The target is an anti-sigma factor antagonist from Actinoplanes, possibly a single domain of the protein. Its binding site spans helices and loops, mixing hydrophobic side chains with charged ones.

Target sequence: MRIDTHLVNDGVIRLAVSGELDLGTADLLTDAVGEVLTTARPAEVIIDLAGLSLCDSTGVDALLRARADAAAQAVQLTVINPRGIVRRVLDLTGTLDRLTGVPALL

Starting binder, a nanobody: QVQLQESGGGLVQAGGSLRLSCVASGRTEGIAFTVWFRQAPGKERKFVAAIFGRGLIYAESVKGRFTISRDNAKNTVHLQMNSLKPEDTAVYYCHSEEDDFDYDYWGKGTQVTVSS

Backbone model:
């Protein structure tokens, strides 16, 4: 799994994730988010899943943990571009709305 | 076209085990996702577990108790259910989806009843 860090603007960091998010790679995600939170101190983190081909239960837990870690620092974390199997996994586990920021519609 | 047939349901006491099977037949090569759902009387159908490639997903309520697996030689997906609780009582449905999610298939269901 590869994570590419992009400065978008005005305190917004985008982490472009590619490959597979599972037991073997989950810590790579949470560690990368932790690094960004401590070094860049952004107002918002975006996790871009467009390049992600697999996400299992461990991967879902890692995304939820990353969101919780950001929230503990008062940082908004949103997930964008879940596709195919990855999107279906988030839908089946009931996490799609929470992670993609759909709650802003409330 | 794909046909799904569930088996292995039955009556079991709490703490017991059952093994469900879902046998797929027909043009199965396009199937990307196989999912177990369950539906208790008067309740909405709920996700239980799914398998796709080597990925495994479980509902929180069954983690550590249920195991989903696949036997590709027999086009069969299994759900091993251990430490069963009365709350697990439901009709269990096998569901399969194609790669592009244009088509999905449902089995007829198998009843699981867990008594105290």
């Amino acid at each position: 799994m590869r994570i590419d860090t992009h400065l978008v603007n005005d305190g917004v960091i985008r982490l472009a994730v590619s490959g597979e998010l599972d037991l073997g790679t989950a810590d790579l995600l949470t560690d990368a988010v932790g690094e960004v939170l401590t070094t860049a101190r952004p107002a918002e983190v975006i996790i871009d899943l467009a390049g992600l081909s697999l996400c299992d239960s461990t991967g879902v837990d890692a995304l939820l943990r990353a969101r919780a870690d950001a929230a503990a620092q008062a940082v908004q974390l949103t997930v964008i571009n879940p596709r195919g199997i990855v999107r279906r996994v988030l839908d089946l586990t009931g996490t799609l709305d929470r992670l993609t920021g759909v709650p802003a519609l409330l | 076209q794909v046909q799904l047939q569930e088996s292995g349901g039955g009556l079991v006491q709490a703490g017991g085990s059952l093994r469900l099977s879902c046998v797929a037949s027909g043009r199965t090569e396009g199937i990307a996702f196989t999912v177990w759902f369950r539906q208790a009387p008067g309740k909405e159908r709920k996700f239980v577990a799914a398998i796709f490639g080597r990925g495994l997903i479980y509902a929180e309520s069954v983690k550590g108790r249920f195991t989903i697996s696949r036997d590709n030689a027999k086009n069969t997906v299994h759900l091993q259910m251990n430490s069963l609780k009365p709350e697990d009582t439901a009709v269990y449905y096998c569901h399969s989806e194609e790669d592009d999610f244009d088509y999905d298939y449902w089995g007829k269901g198998t009843q699981v009843t867990v008594s105290s």

All structures and outcomes here are computed, not measured. Numbering is sequential along each chain, with no antibody scheme. Each variant edits the reference, meaning the best binder so far, initially the starting design.

Would F52->W in CDR2 with F101->L in CDR3 change predicted binding? Yes, it weakens. In the reference, both rings touch target I85, with F52 also reaching target L54 and V89, and F101 target R88. The variant cannot be placed reliably, so the cause is unclear.

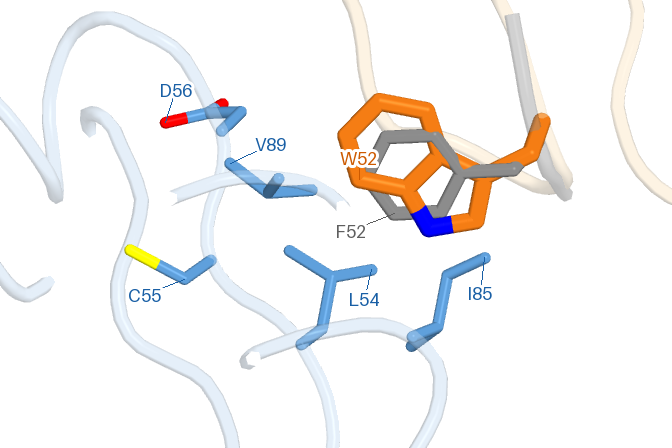
F52->W near target L54, I85 and V89, with the old side chain gray, the new one orange and target residues blue. Only one of the repeated predictions is pictured each time, with dashes for its possible hydrogen bonds; a bond that most other predictions lack is treated as absent in the text.

Would I57->M in CDR2 be expected to raise or lower binding? Lower it, by a lot. Binder I57 rests against target V89. Flexible methionine may fit less well than branched isoleucine, but the variant's placement is too uncertain to tell.

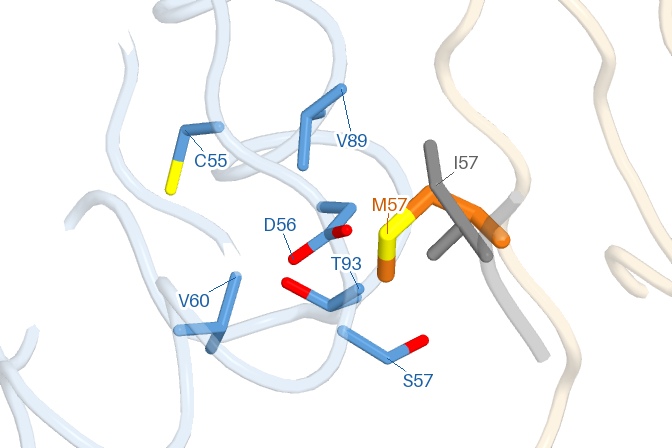
I57->M near target D56, V89 and T93.

Is the I57->R variant worth synthesizing for tighter binding? No, it is predicted to bind far worse. A long, charged side chain plausibly suits hydrophobic target V89 poorly, although again no dependable binding geometry emerges.

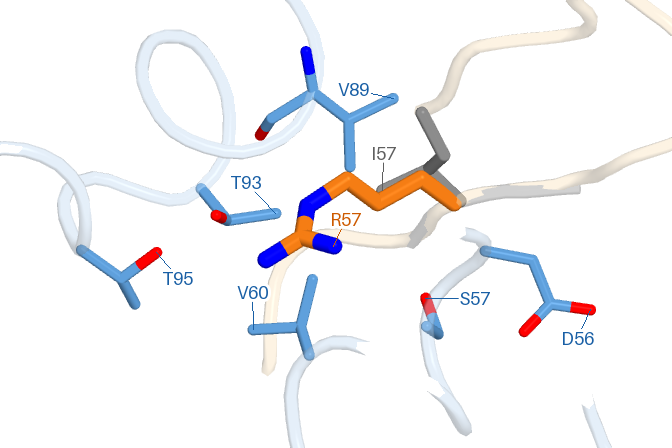
I57->R, laid onto the earlier design's pose, near target D56, V89 and T93.

Can F52->T with F101->I out-bind the reference in the model? No, it ties. Binder T52 keeps target I85 but loses target L54 and V89, while binder I101 gives up target I85 and R88. Those contacts appear dispensable, at least in this combination.

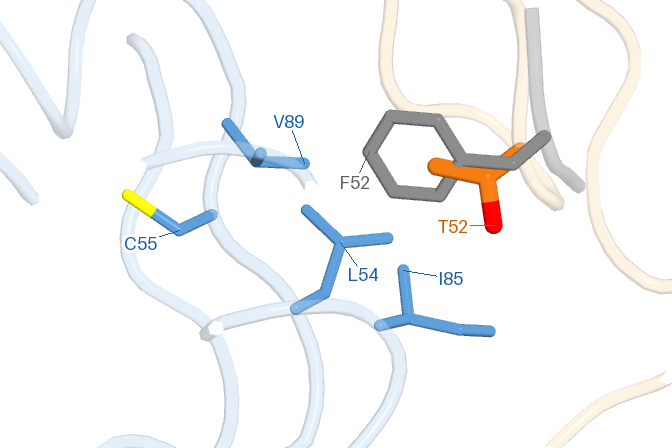
F52->T near target L54, I85 and V89.

Is G55->A in CDR2 with D99->E in CDR3 expected to increase affinity? Yes, a large increase is expected, and this variant becomes the reference. Binder G55 only grazes target L54 and D56, whereas alanine's methyl group settles against target L54. Binder F52 meanwhile loses target L54 and V89, and position 99 makes no lasting contact either way. Better packing at 55 is plausible, but neither edit is isolated.

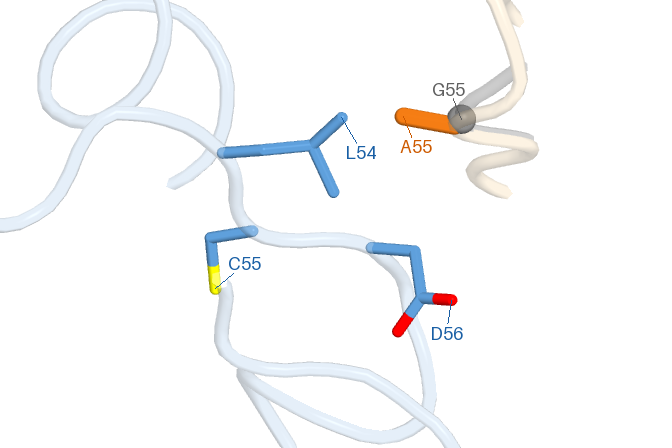
G55->A near target L54, C55 and D56.

Would H95->W in CDR3 alter predicted binding? Yes, it weakens. Binder H95 brushes target R88, and the larger tryptophan finds no consistent contact. So small a contact change hardly explains the decline.

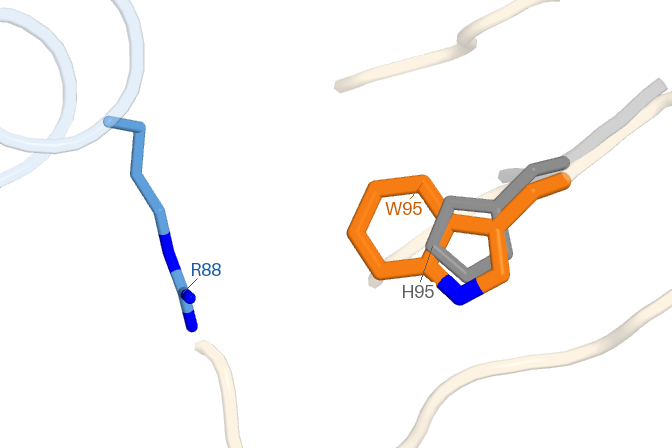
H95->W near target R88.

Would V35->L in CDR1 with Y58->H in CDR2 be expected to raise or lower binding? Lower it, most likely. Binder position 35 still touches target L92, and 58 keeps its backbone hydrogen bond to target S57. The contacts reveal neither the cause nor the responsible edit.

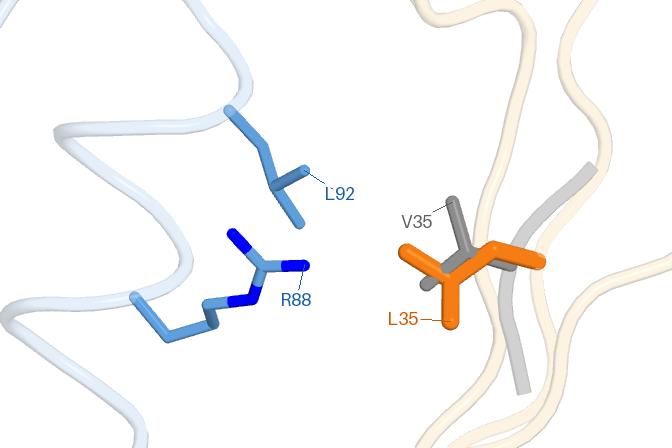
V35->L near target R88 and L92.

Is R54->E in CDR2 with F101->A worth making for tighter binding? No, predicted binding is worse. Binder R54 forms salt bridges with target E20 and D22 and lies against target L54. Glutamate loses all three and would be expected to repel those acids. Binder A101 also loses the ring's contacts with target G84, I85 and R88, so either edit could contribute.

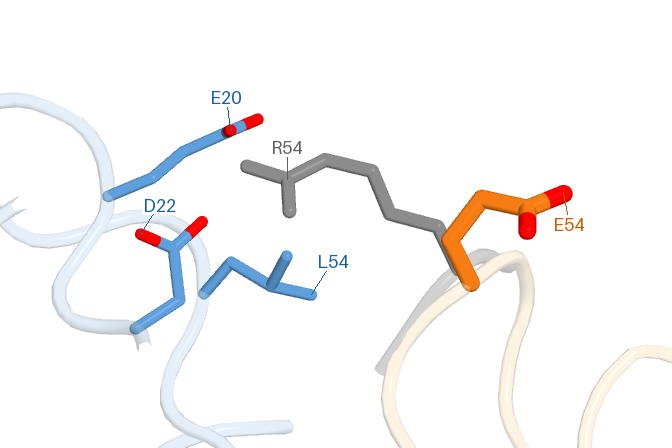
R54->E near target E20, D22 and L54.

Can I57->A with Y58->N beat the reference's predicted binding? No, it falls far short. Binder I57 sits against target D56 and V89, while alanine merely skims target S57. Binder N58 retains the backbone hydrogen bond to target S57. Lost packing at 57 would fit the earlier results there, though the edit at 58 may also matter.

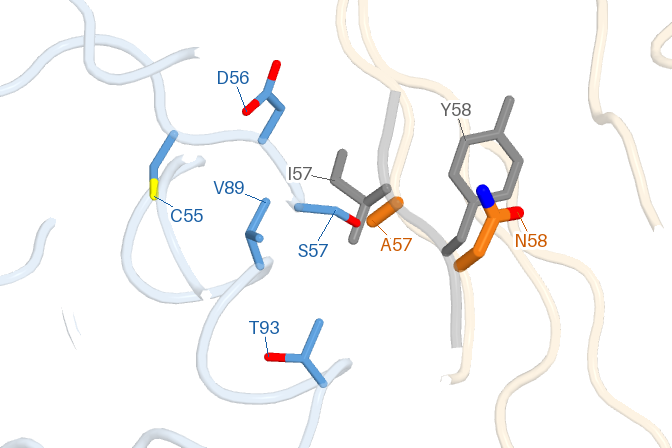
I57->A and Y58->N near target D56, S57 and V89.

Is F52->Y with Y103->T in CDR3 expected to increase affinity? Yes, an increase is expected, and both edits carry forward. Tyrosine adds a hydroxyl but touches target I85 just as phenylalanine does, and binder position 103 has no stable contact before or after. The contacts leave the gain unexplained.

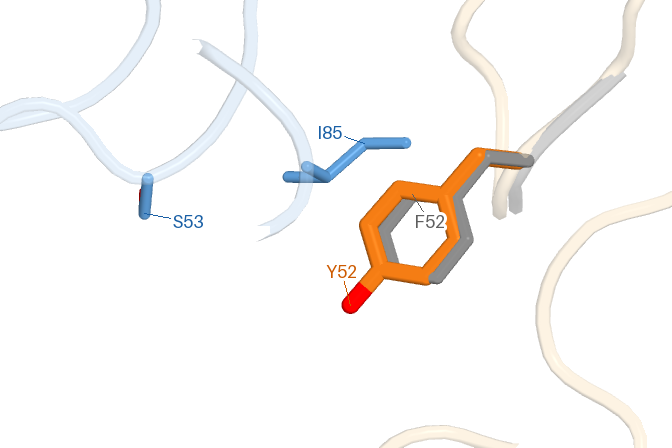
F52->Y near target S53 and I85.

Would A55->E make any difference to modelled binding? Yes, it becomes much weaker. Binder A55 nestles against target L54 and D56. Glutamate may be too large there and could repel the aspartate, but no trustworthy pose is available to confirm this.

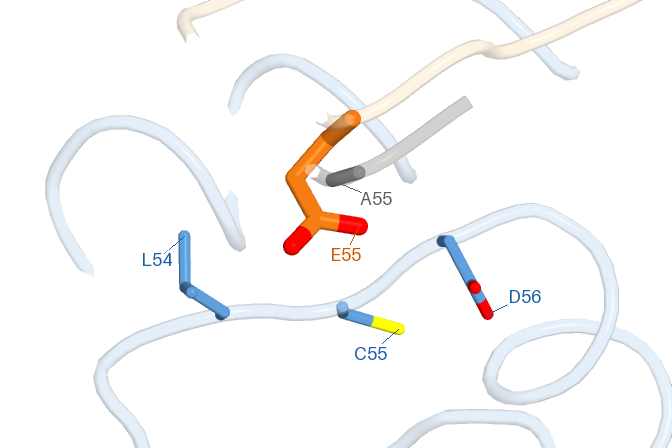
A55->E near target L54, C55 and D56.

Would L56->I in CDR2 with F101->Y be expected to raise or lower binding? Lower it, most likely. Binder position 56 keeps its backbone-to-backbone hydrogen bond with target S57. The more polar Y101 holds target I85 but loses G84. This pair alone cannot show which edit matters.

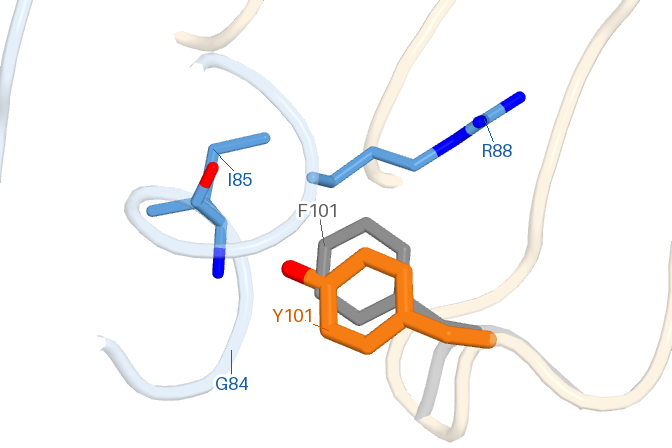
F101->Y near target G84, I85 and R88.

Is the D104->G variant, edited in CDR3, worth synthesizing for tighter binding? Probably not; predicted binding is about the same. Neither side of this exchange engages the target consistently, which may be why removing the charge matters little. The reference stays.

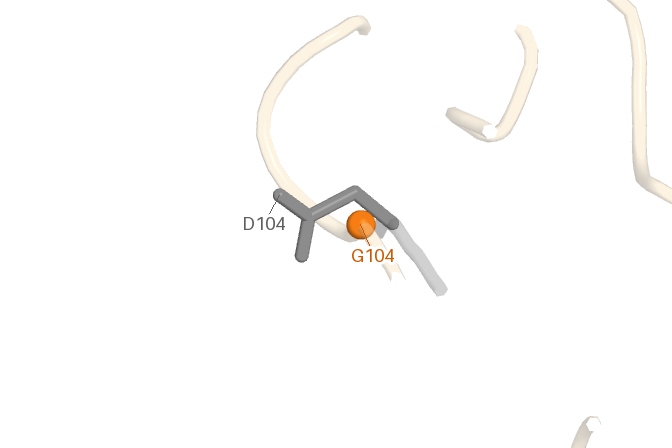
D104->G, with no target residue close enough to draw.

Can L56->I alone out-bind the reference in the model? No, it falls short, so this edit could account for the earlier decline with F101->Y. The hydrogen bond to target S57 persists, and contacts offer no explanation. Isoleucine branches closer to the backbone and might subtly distort this stretch.

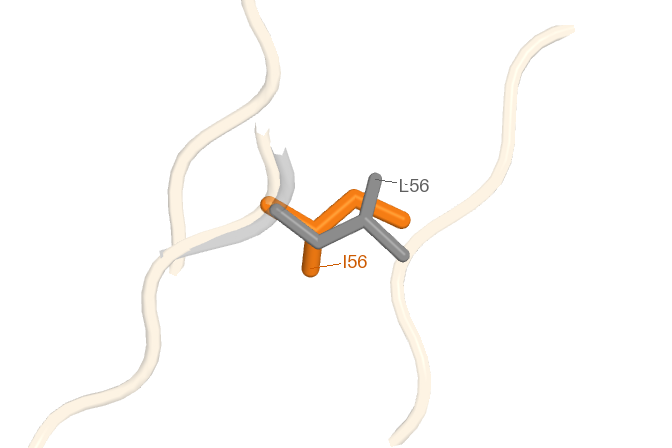
L56->I, with no target residue close enough to draw.

Is R54->L expected to increase affinity? No; a decrease is expected. The binder's leucine loses the salt bridges to target E20 and D22 and the contact with target L54. With the glutamate result, this suggests the acidic patch favors a long, positive side chain.

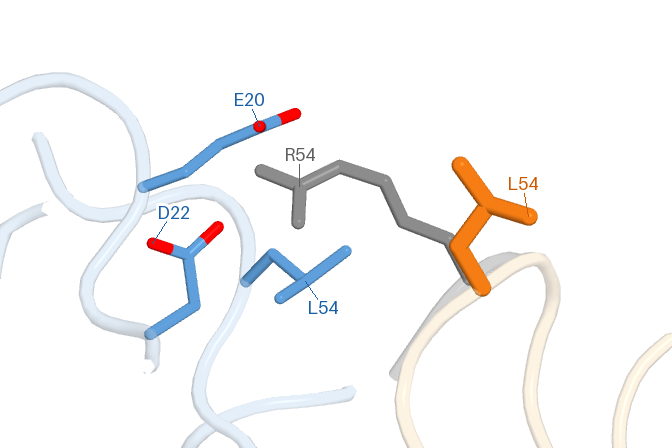
R54->L near target E20, D22 and L54.

Would A55->G with F101->L shift predicted binding? Yes, it weakens. Binder G55 returns to only grazing target L54 and D56, while binder L101 keeps target G84 but loses I85. This fits a useful methyl group at 55, although the second edit clouds the comparison.

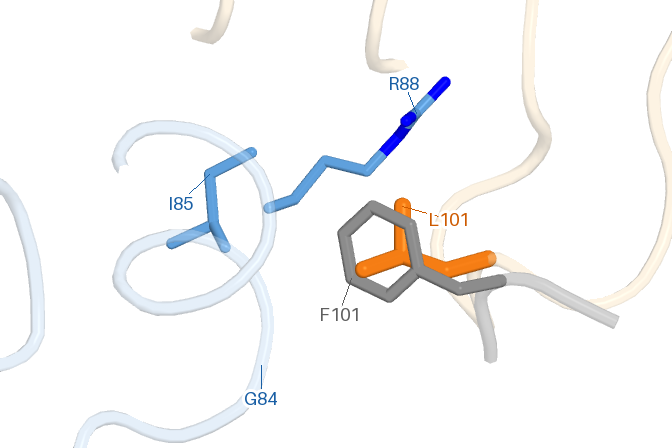
F101->L near target G84, I85 and R88.

Would F33->Q in CDR1 with F101->H be expected to raise or lower binding? Neither; it stays roughly level. Binder F33 covers target I85, R88 and L92, whereas glutamine only brushes I85, and binder H101 loses target G84 and I85. Binder Y52 gains target R88, V89 and L92, perhaps compensating. The reference stands.

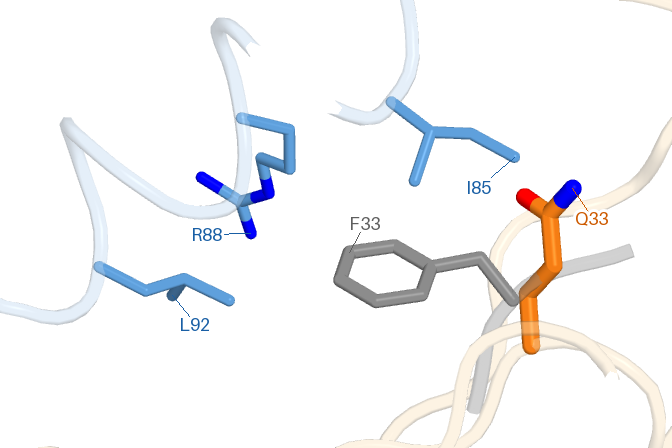
F33->Q near target I85, R88 and L92.

Is the F33->L variant worth synthesizing for tighter binding? Yes, it is predicted to bind better and becomes the reference. Leucine keeps target I85 and R88 but releases L92, while binder Y52 gains target L54. A smaller hydrophobic side chain may let the neighboring ring settle more favorably.

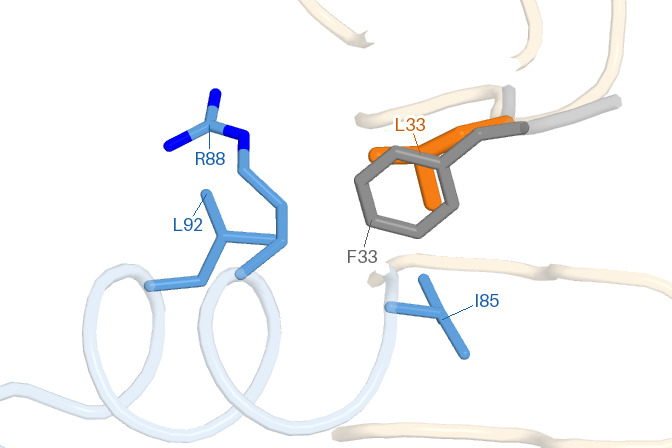
F33->L near target I85, R88 and L92.

The best design overall carries F33->L, F52->Y, G55->A, D99->E and Y103->T. Its interface is modelled with confidence, and it is predicted to bind far better than the starting design.

Its sequence: QVQLQESGGGLVQAGGSLRLSCVASGRTEGIALTVWFRQAPGKERKFVAAIYGRALIYAESVKGRFTISRDNAKNTVHLQMNSLKPEDTAVYYCHSEEEDFDTDYWGKGTQVTVSS

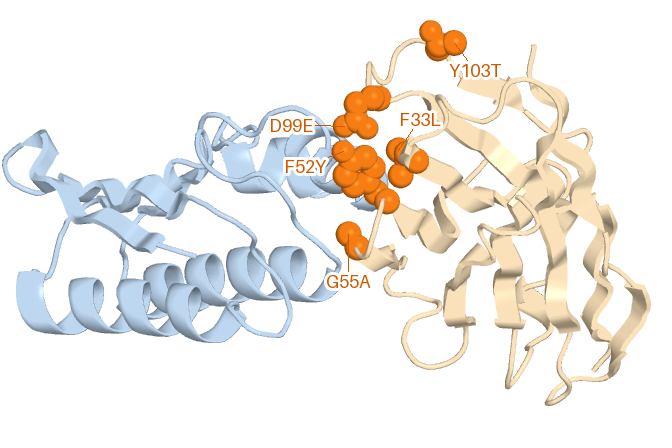
The final complex, with the target pale blue, the binder pale orange and side chains that differ from the start as orange spheres.

The predictions favor a binder anchored through CDR2. They prefer arginine at binder position 54 for target E20 and D22, a small alanine at 55 against target L54 and D56, and isoleucine at 57 against target D56 and V89. Binder L56 and Y58 hydrogen-bond through the backbone to target S57, yet preserving those bonds does not guarantee preserving predicted affinity.

Along the target's helical surface, the predictions favor leucine at binder position 33 against target I85 and R88. Binder Y52 meets target L54 and I85, and binder F101 meets target G84 and I85, though both positions tolerate smaller residues in some combinations. Hydrophobic binder residues V35, F37 and F47 cover target L92. Salt bridges join binder K63 to target D61 and binder E97 to target R88, while binder E60 sits near like-charged target D61; none of these three binder positions is varied.

The predictions argue against removing the binder's positive charge at 54, putting glutamate at 55, isoleucine at 56 or tryptophan at 95, and replacing I57 with methionine or arginine. Shrinking I57 also looks risky, though that edit appears only in a pair.